Researcher: The target is a dinitrogenase iron-molybdenum cofactor biosynthesis domain-containing protein from Synergistota: MIRIAVAASGKEETSQVADRFARAPFFIIADEEGKILEAFENDAGAEQHGAASKALMTLSQKQVSVLLAPRMGPNALGFIRQANMDAFCAEGMTVREALDKYKSASLEKINK

The starting design is a 75-residue minibinder: SEDEEYVLNNPKAAMYFFRFALRGLRDPGYAKKLLKKEGKMSKEEKVALRAFLKFKRNPSKKFMDKLLVALDKHQ

Co-folded model of the target and the binder:
Amino acid sequence: MIRIAVAASGKEETSQVADRFARAPFFIIADEEGKILEAFENDAGAEQHGAASKALMTLSQKQVSVLLAPRMGPNALGFIRQANMDAFCAEGMTVREALDKYKSASLEKINK
Amino acid sequence: SEDEEYVLNNPKAAMYFFRFALRGLRDPGYAKKLLKKEGKMSKEEKVALRAFLKFKRNPSKKFMDKLLVALDKHQ
């Protein structure tokens, strides 16, 4: 039902949340219970421009409604609001930690 | 199609298509909400909406890839 994307430095649940949203090397998709559904390489990571637009369109096509990521700029936040997605700050932790903290409502919502 | 070519070559239409798709690919009712507002839309918005409705019926990776390139070039 709800699909959660984590901006990730790798494909594993032990990977760190990426340092940047749009240029994250990978995205990991999970359900509300934290079960990993898919992990894929982010093609937008190599883009000179438009990385946020490309990343968000990819996530929208994968039916993602929740994003766990580091803080991002006003452009990306604006698109997230237009997409009717929710975004939460997950800096300095692994993908598994981010999913666990989301499940327990322990993450700061960054797209108020 | 003529609408798709217009969208790829018109910066405002390309951005309208992108915004429509960001939500509309996940929200089945959103296209209906947009159609209720069609009478108040600009030419660019109307063309983008028609192109988006076609995309919903027959998704095209090729068109989406071209759209994203066009958005980058218009920046």

Where do they meet?

Modeller: The site runs along target residues His49 to Ser65 and Asn75 to Met85, across helices and loops. The binder presents Phe18, Leu22 and Arg26 from helix 2, and Met64, Leu68 and Asp72 from helix 5. All structures and outcomes here are computed predictions, not assay results.

Researcher: With the start as incumbent, does the F18V mutant enhance binding?

Modeller: No, it reduces predicted binding. Binder Phe18 lies against target Ser53, Met57 and Phe79. Valine is probably too short to cover that largely hydrophobic patch, though the mutant has no reliable pose to inspect.

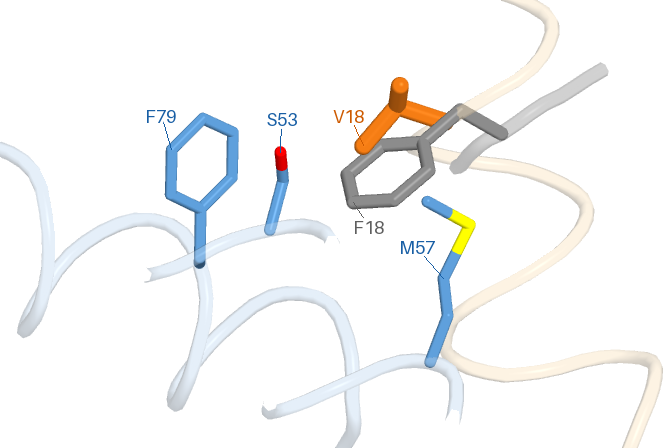
F18V beside target Ser53, Met57 and Phe79, with the old side chain gray, the new one orange and target residues blue. In every panel, a dashed line is a polar contact in that particular model; only those that persist from model to model count as bonds in the text.

Researcher: Is R23M likely to harm binding?

Modeller: Yes, it is predicted to. Methionine still touches target Ala83 and Asn84, but binder Ala21 leaves target Met57, and binder Leu22 loses its backbone hydrogen bond to target Ser60. New packing around target Gln82 apparently fails to compensate.

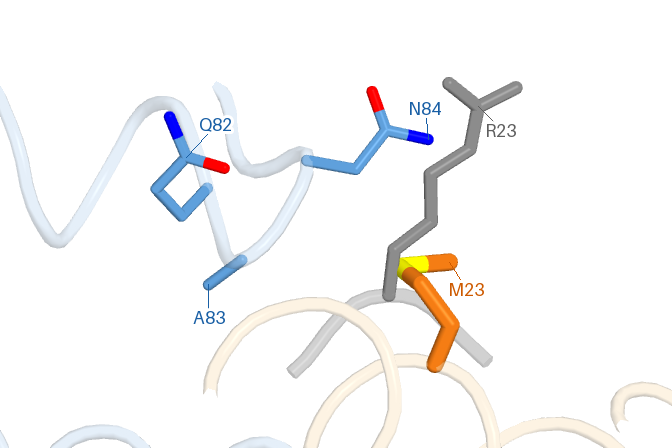
R23M beside target Gln82, Ala83 and Asn84.

Researcher: Were the binder to carry F18V and R26S, how would it fare?

Modeller: Likely far worse than the incumbent, with no dependable pose. Binder Arg26 hydrogen-bonds to the target backbone at Val64, Ala83 and Asn84. Since F18V alone costs less, losing arginine's reach and hydrogen-bond donors probably adds to the damage.

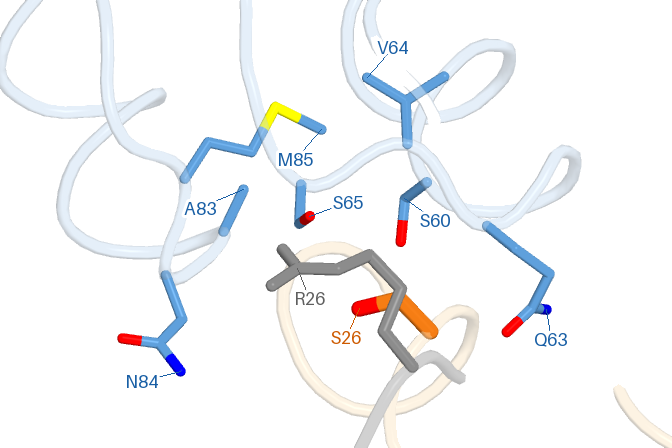
R26S with target Ser60, Gln63 to Ser65, and Ala83 to Met85.

Researcher: Quick check on L68F: gain, loss, or wash?

Modeller: A large predicted gain, making this the incumbent. On helix 5, leucine touches only target Lys54, whereas phenylalanine also reaches Gly50, Ser53 and Met57. Its flat ring plausibly fits the room left by glycine's lack of a side chain. The pose shifts too, so the benefit may not all be local.

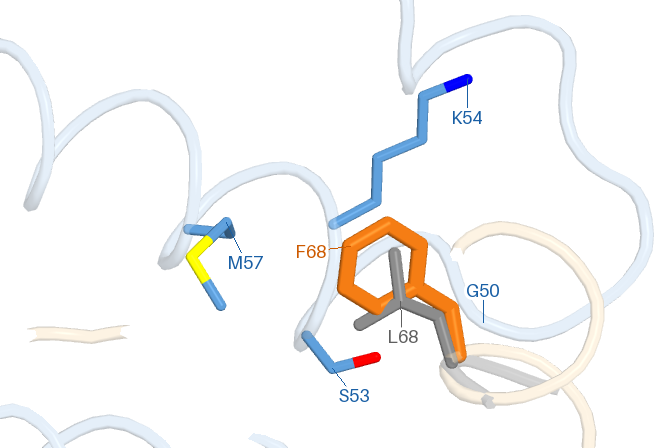
L68F with target Gly50, Ser53, Lys54 and Met57, the old binder laid onto the new pose.

Researcher: Does adding R19Q enhance binding?

Modeller: No, predicted binding is about the same. Both side chains on helix 2 rest against target Gln82 and hydrogen-bond to it, so the positive charge seems dispensable. The incumbent keeps arginine.

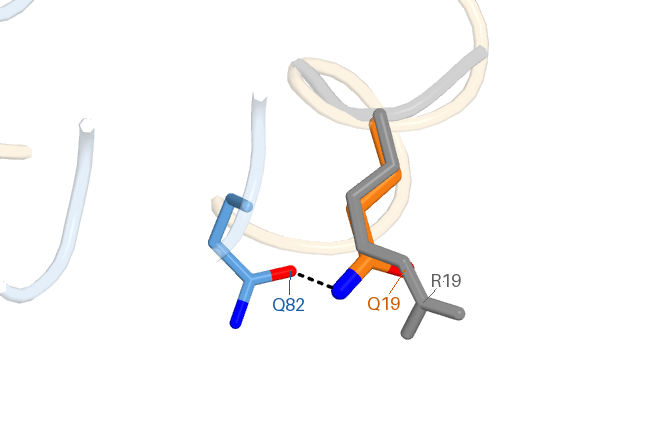
R19Q beside target Gln82.

Researcher: Is Q75F likely to be harmful?

Modeller: No, it is predicted to be neutral, and is not kept. The binder's terminal glutamine touches and hydrogen-bonds to target Asn75. Phenylalanine makes a backbone hydrogen bond there, but its ring finds no steady packing.

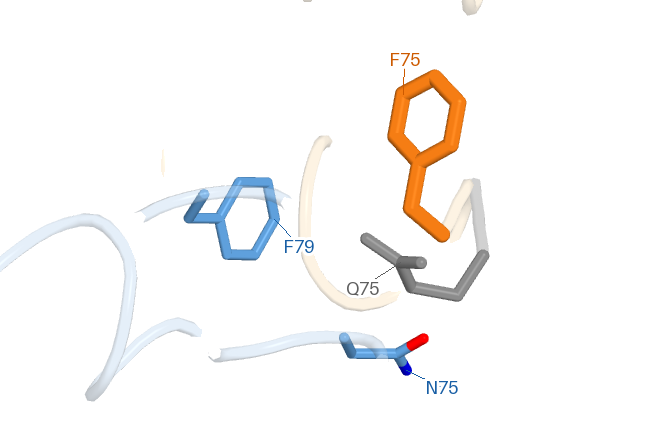
Q75F near target Asn75 and Phe79.

Researcher: How would F68E fare against the incumbent?

Modeller: Likely worse. Glutamate keeps target Ser53 and Lys54 but gives up Gly50 and Met57. The salt bridge from binder Asp65 to target Lys54 also goes. An acid near that lysine appears a poor exchange for the ring's packing.

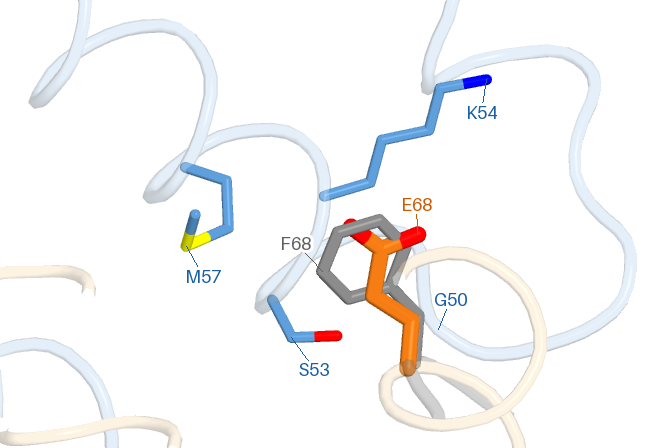
F68E with target Gly50, Ser53, Lys54 and Met57.

Researcher: R19Y with L22I: gain, loss, or wash?

Modeller: A large predicted loss. Binder Tyr19 only grazes target Gln82, losing arginine's hydrogen bond. Binder Ile22 retains target Met57, Ser60 and Ala83, but drops Gln82 and the backbone hydrogen bond to Gln61. A looser hold on target Gln82 may matter, but neither change can be blamed alone.

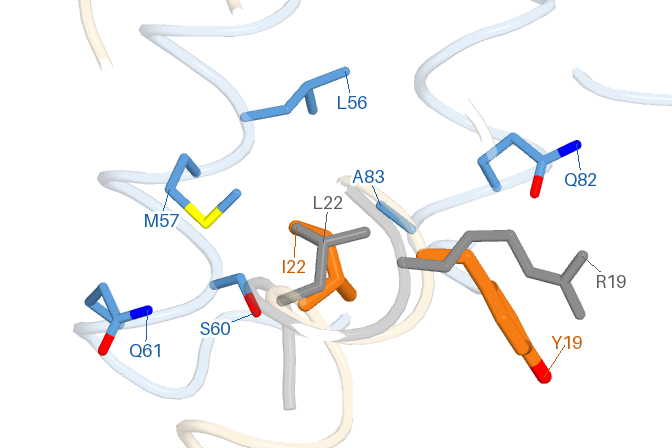
R19Y and L22I with target Leu56, Met57, Ser60, Gln61, Gln82 and Ala83.

Researcher: Does the Q75Y mutant enhance binding?

Modeller: No, modelled binding is essentially unaltered, so glutamine stays. Like phenylalanine, tyrosine makes just a backbone hydrogen bond with target Asn75, suggesting that this terminal side chain matters little.

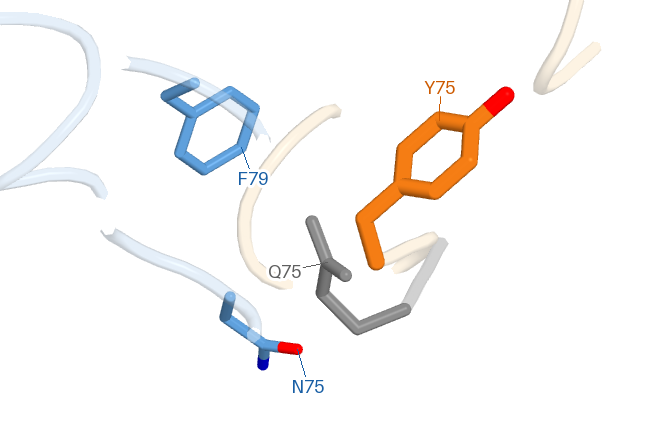
Q75Y near target Asn75 and Phe79.

Researcher: Is D72S likely to hurt?

Modeller: Yes, predicted binding falls sharply. Binder Asp72 hydrogen-bonds to target His49 and Asn75 and sits against Gly50. Serine holds no steady contact, and the pose shifts, with binder Met15 leaving target Phe79 and Gln82. The carboxylate probably anchors helix 5 through bonds that a shorter hydroxyl side chain cannot reproduce.

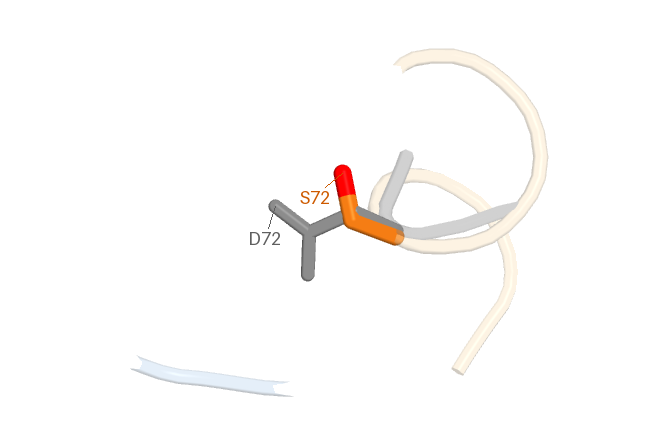
D72S, the old binder laid onto the new pose, with no target residue close enough to draw.

Researcher: Were the binder to carry F68W, how would it compare?

Modeller: Likely far worse than the incumbent. Tryptophan touches target Ser53 and Lys54 but loses Gly50 and Met57 as the pose moves. The larger ring seems too bulky to sit where phenylalanine does.

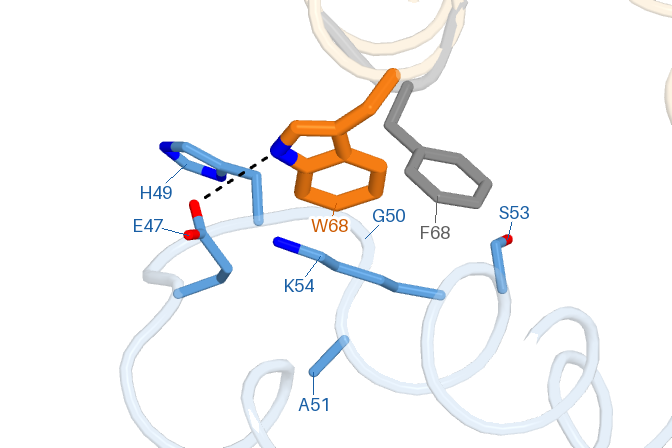
F68W with target Glu47, His49, Gly50, Ala51, Ser53 and Lys54, the old binder laid onto the new pose.

Researcher: F18S plus L22Q: gain, loss, or wash?

Modeller: A large computed loss, with no trustworthy pose. In the incumbent, binder Phe18 and Leu22 both press against target Met57 and Gln82. Making both polar presumably strips helix 2 of much of its hydrophobic face, though their separate costs are unknown.

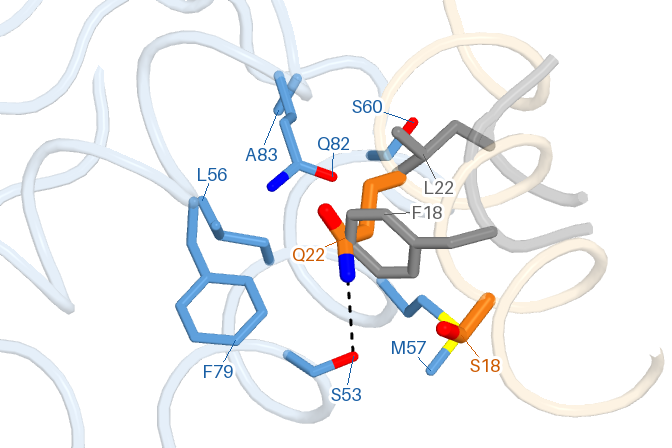
F18S and L22Q with target Ser53, Leu56, Met57, Ser60, Phe79, Gln82 and Ala83.

Researcher: Does F68N enhance binding?

Modeller: No, it greatly reduces predicted binding. Asparagine keeps target Gly50, Ser53 and Lys54, even hydrogen-bonding to Ser53, but loses Met57. Binder Asp65 also loses its salt bridge. Leucine, glutamate and tryptophan miss target Met57 too, so reaching it may be what sets phenylalanine apart.

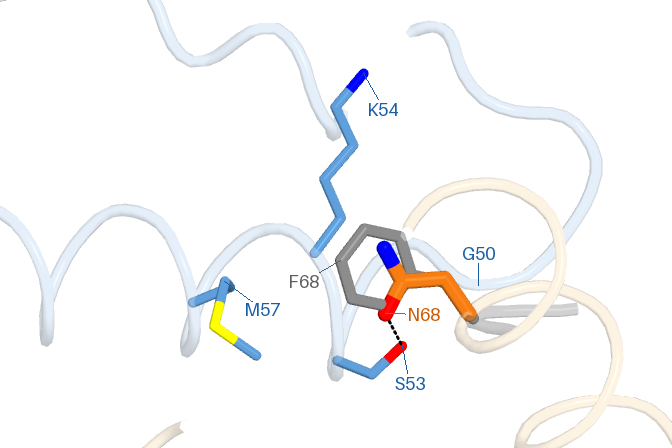
F68N with target Gly50, Ser53, Lys54 and Met57.

Researcher: Are E5D and K66R together likely to be harmful?

Modeller: No, they are predicted to help, and both join the incumbent. Binder position 5 is on helix 1 and position 66 on helix 5. Each keeps its charge, and neither steadily touches the target before or after. The contacts do not explain the gain, and neither change can be credited alone.

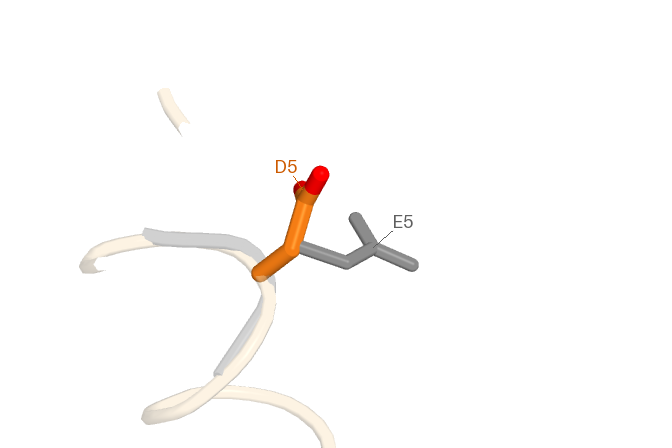
E5D, with no target residue close enough to draw.

Researcher: How would L22T fare against that incumbent?

Modeller: Likely better, and it is carried forward. Threonine keeps target Met57 and Ala83 and rests against Ser60, giving up Gln82 and the backbone hydrogen bonds to Ser60 and Gln61. Meanwhile binder Phe18 gains target Leu56, and binder Arg23 hydrogen-bonds to the target backbone at Arg81 and Gln82. The smaller residue may let its neighbours settle more favorably.

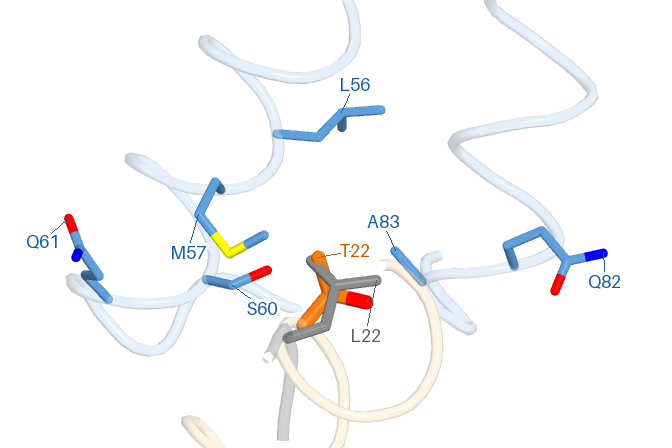
L22T with target Leu56, Met57, Ser60, Gln61, Gln82 and Ala83.

Researcher: F18W with D65R: gain, loss, or wash?

Modeller: A predicted loss, so the incumbent stands. Binder Trp18 gains target Ala83 but loses Met57. Binder Asp65 only brushes target Lys54, and arginine there makes no lasting contact. Lost packing or a positive charge near that lysine could be responsible, but the two changes cannot be separated.

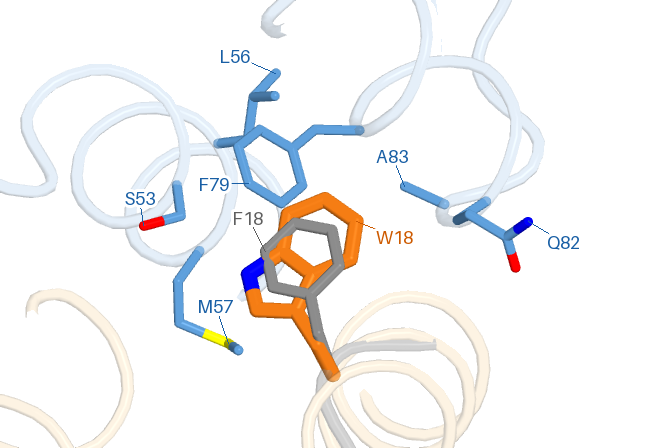
F18W with target Ser53, Leu56, Met57, Phe79, Gln82 and Ala83.

Researcher: Which design is best overall?

Modeller: The one carrying E5D, L22T, K66R and L68F. It has a confidently modelled interface and is predicted to bind far better than the start: SEDEDYVLNNPKAAMYFFRFATRGLRDPGYAKKLLKKEGKMSKEEKVALRAFLKFKRNPSKKFMDRLFVALDKHQ

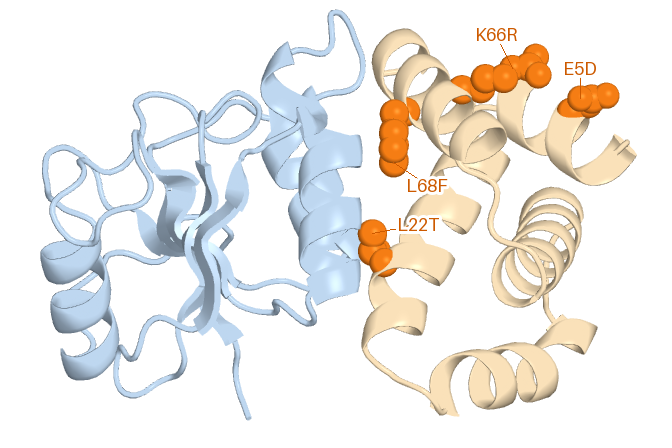
The final complex, with the target pale blue, the binder pale orange and side chains that differ from the start as orange spheres.

Researcher: What does this target want from a binder?

Modeller: The predictions favor two helices packed around target Met57, with phenylalanine at binder positions 18 and 68. The first bridges target Met57 and Phe79, and the second spans Gly50 to Met57. At binder position 22, compact threonine does better than leucine.

Around that core, they favor binder Asp72 facing target His49, and Arg23 and probably Arg26 reaching the target backbone from Arg81 to Ala83. Binder position 19 accepts arginine or glutamine, both bonding to target Gln82, while binder position 75 tolerates aromatics without benefit. Binder Asp5 and Arg66 are favored as a pair, for unclear reasons.

The predictions argue against shrinking binder Phe18 or Asp72, replacing Arg23 with methionine, or making Phe68 bulkier or polar. At that last position, fit appears to matter more than extra size or an added hydrogen bond.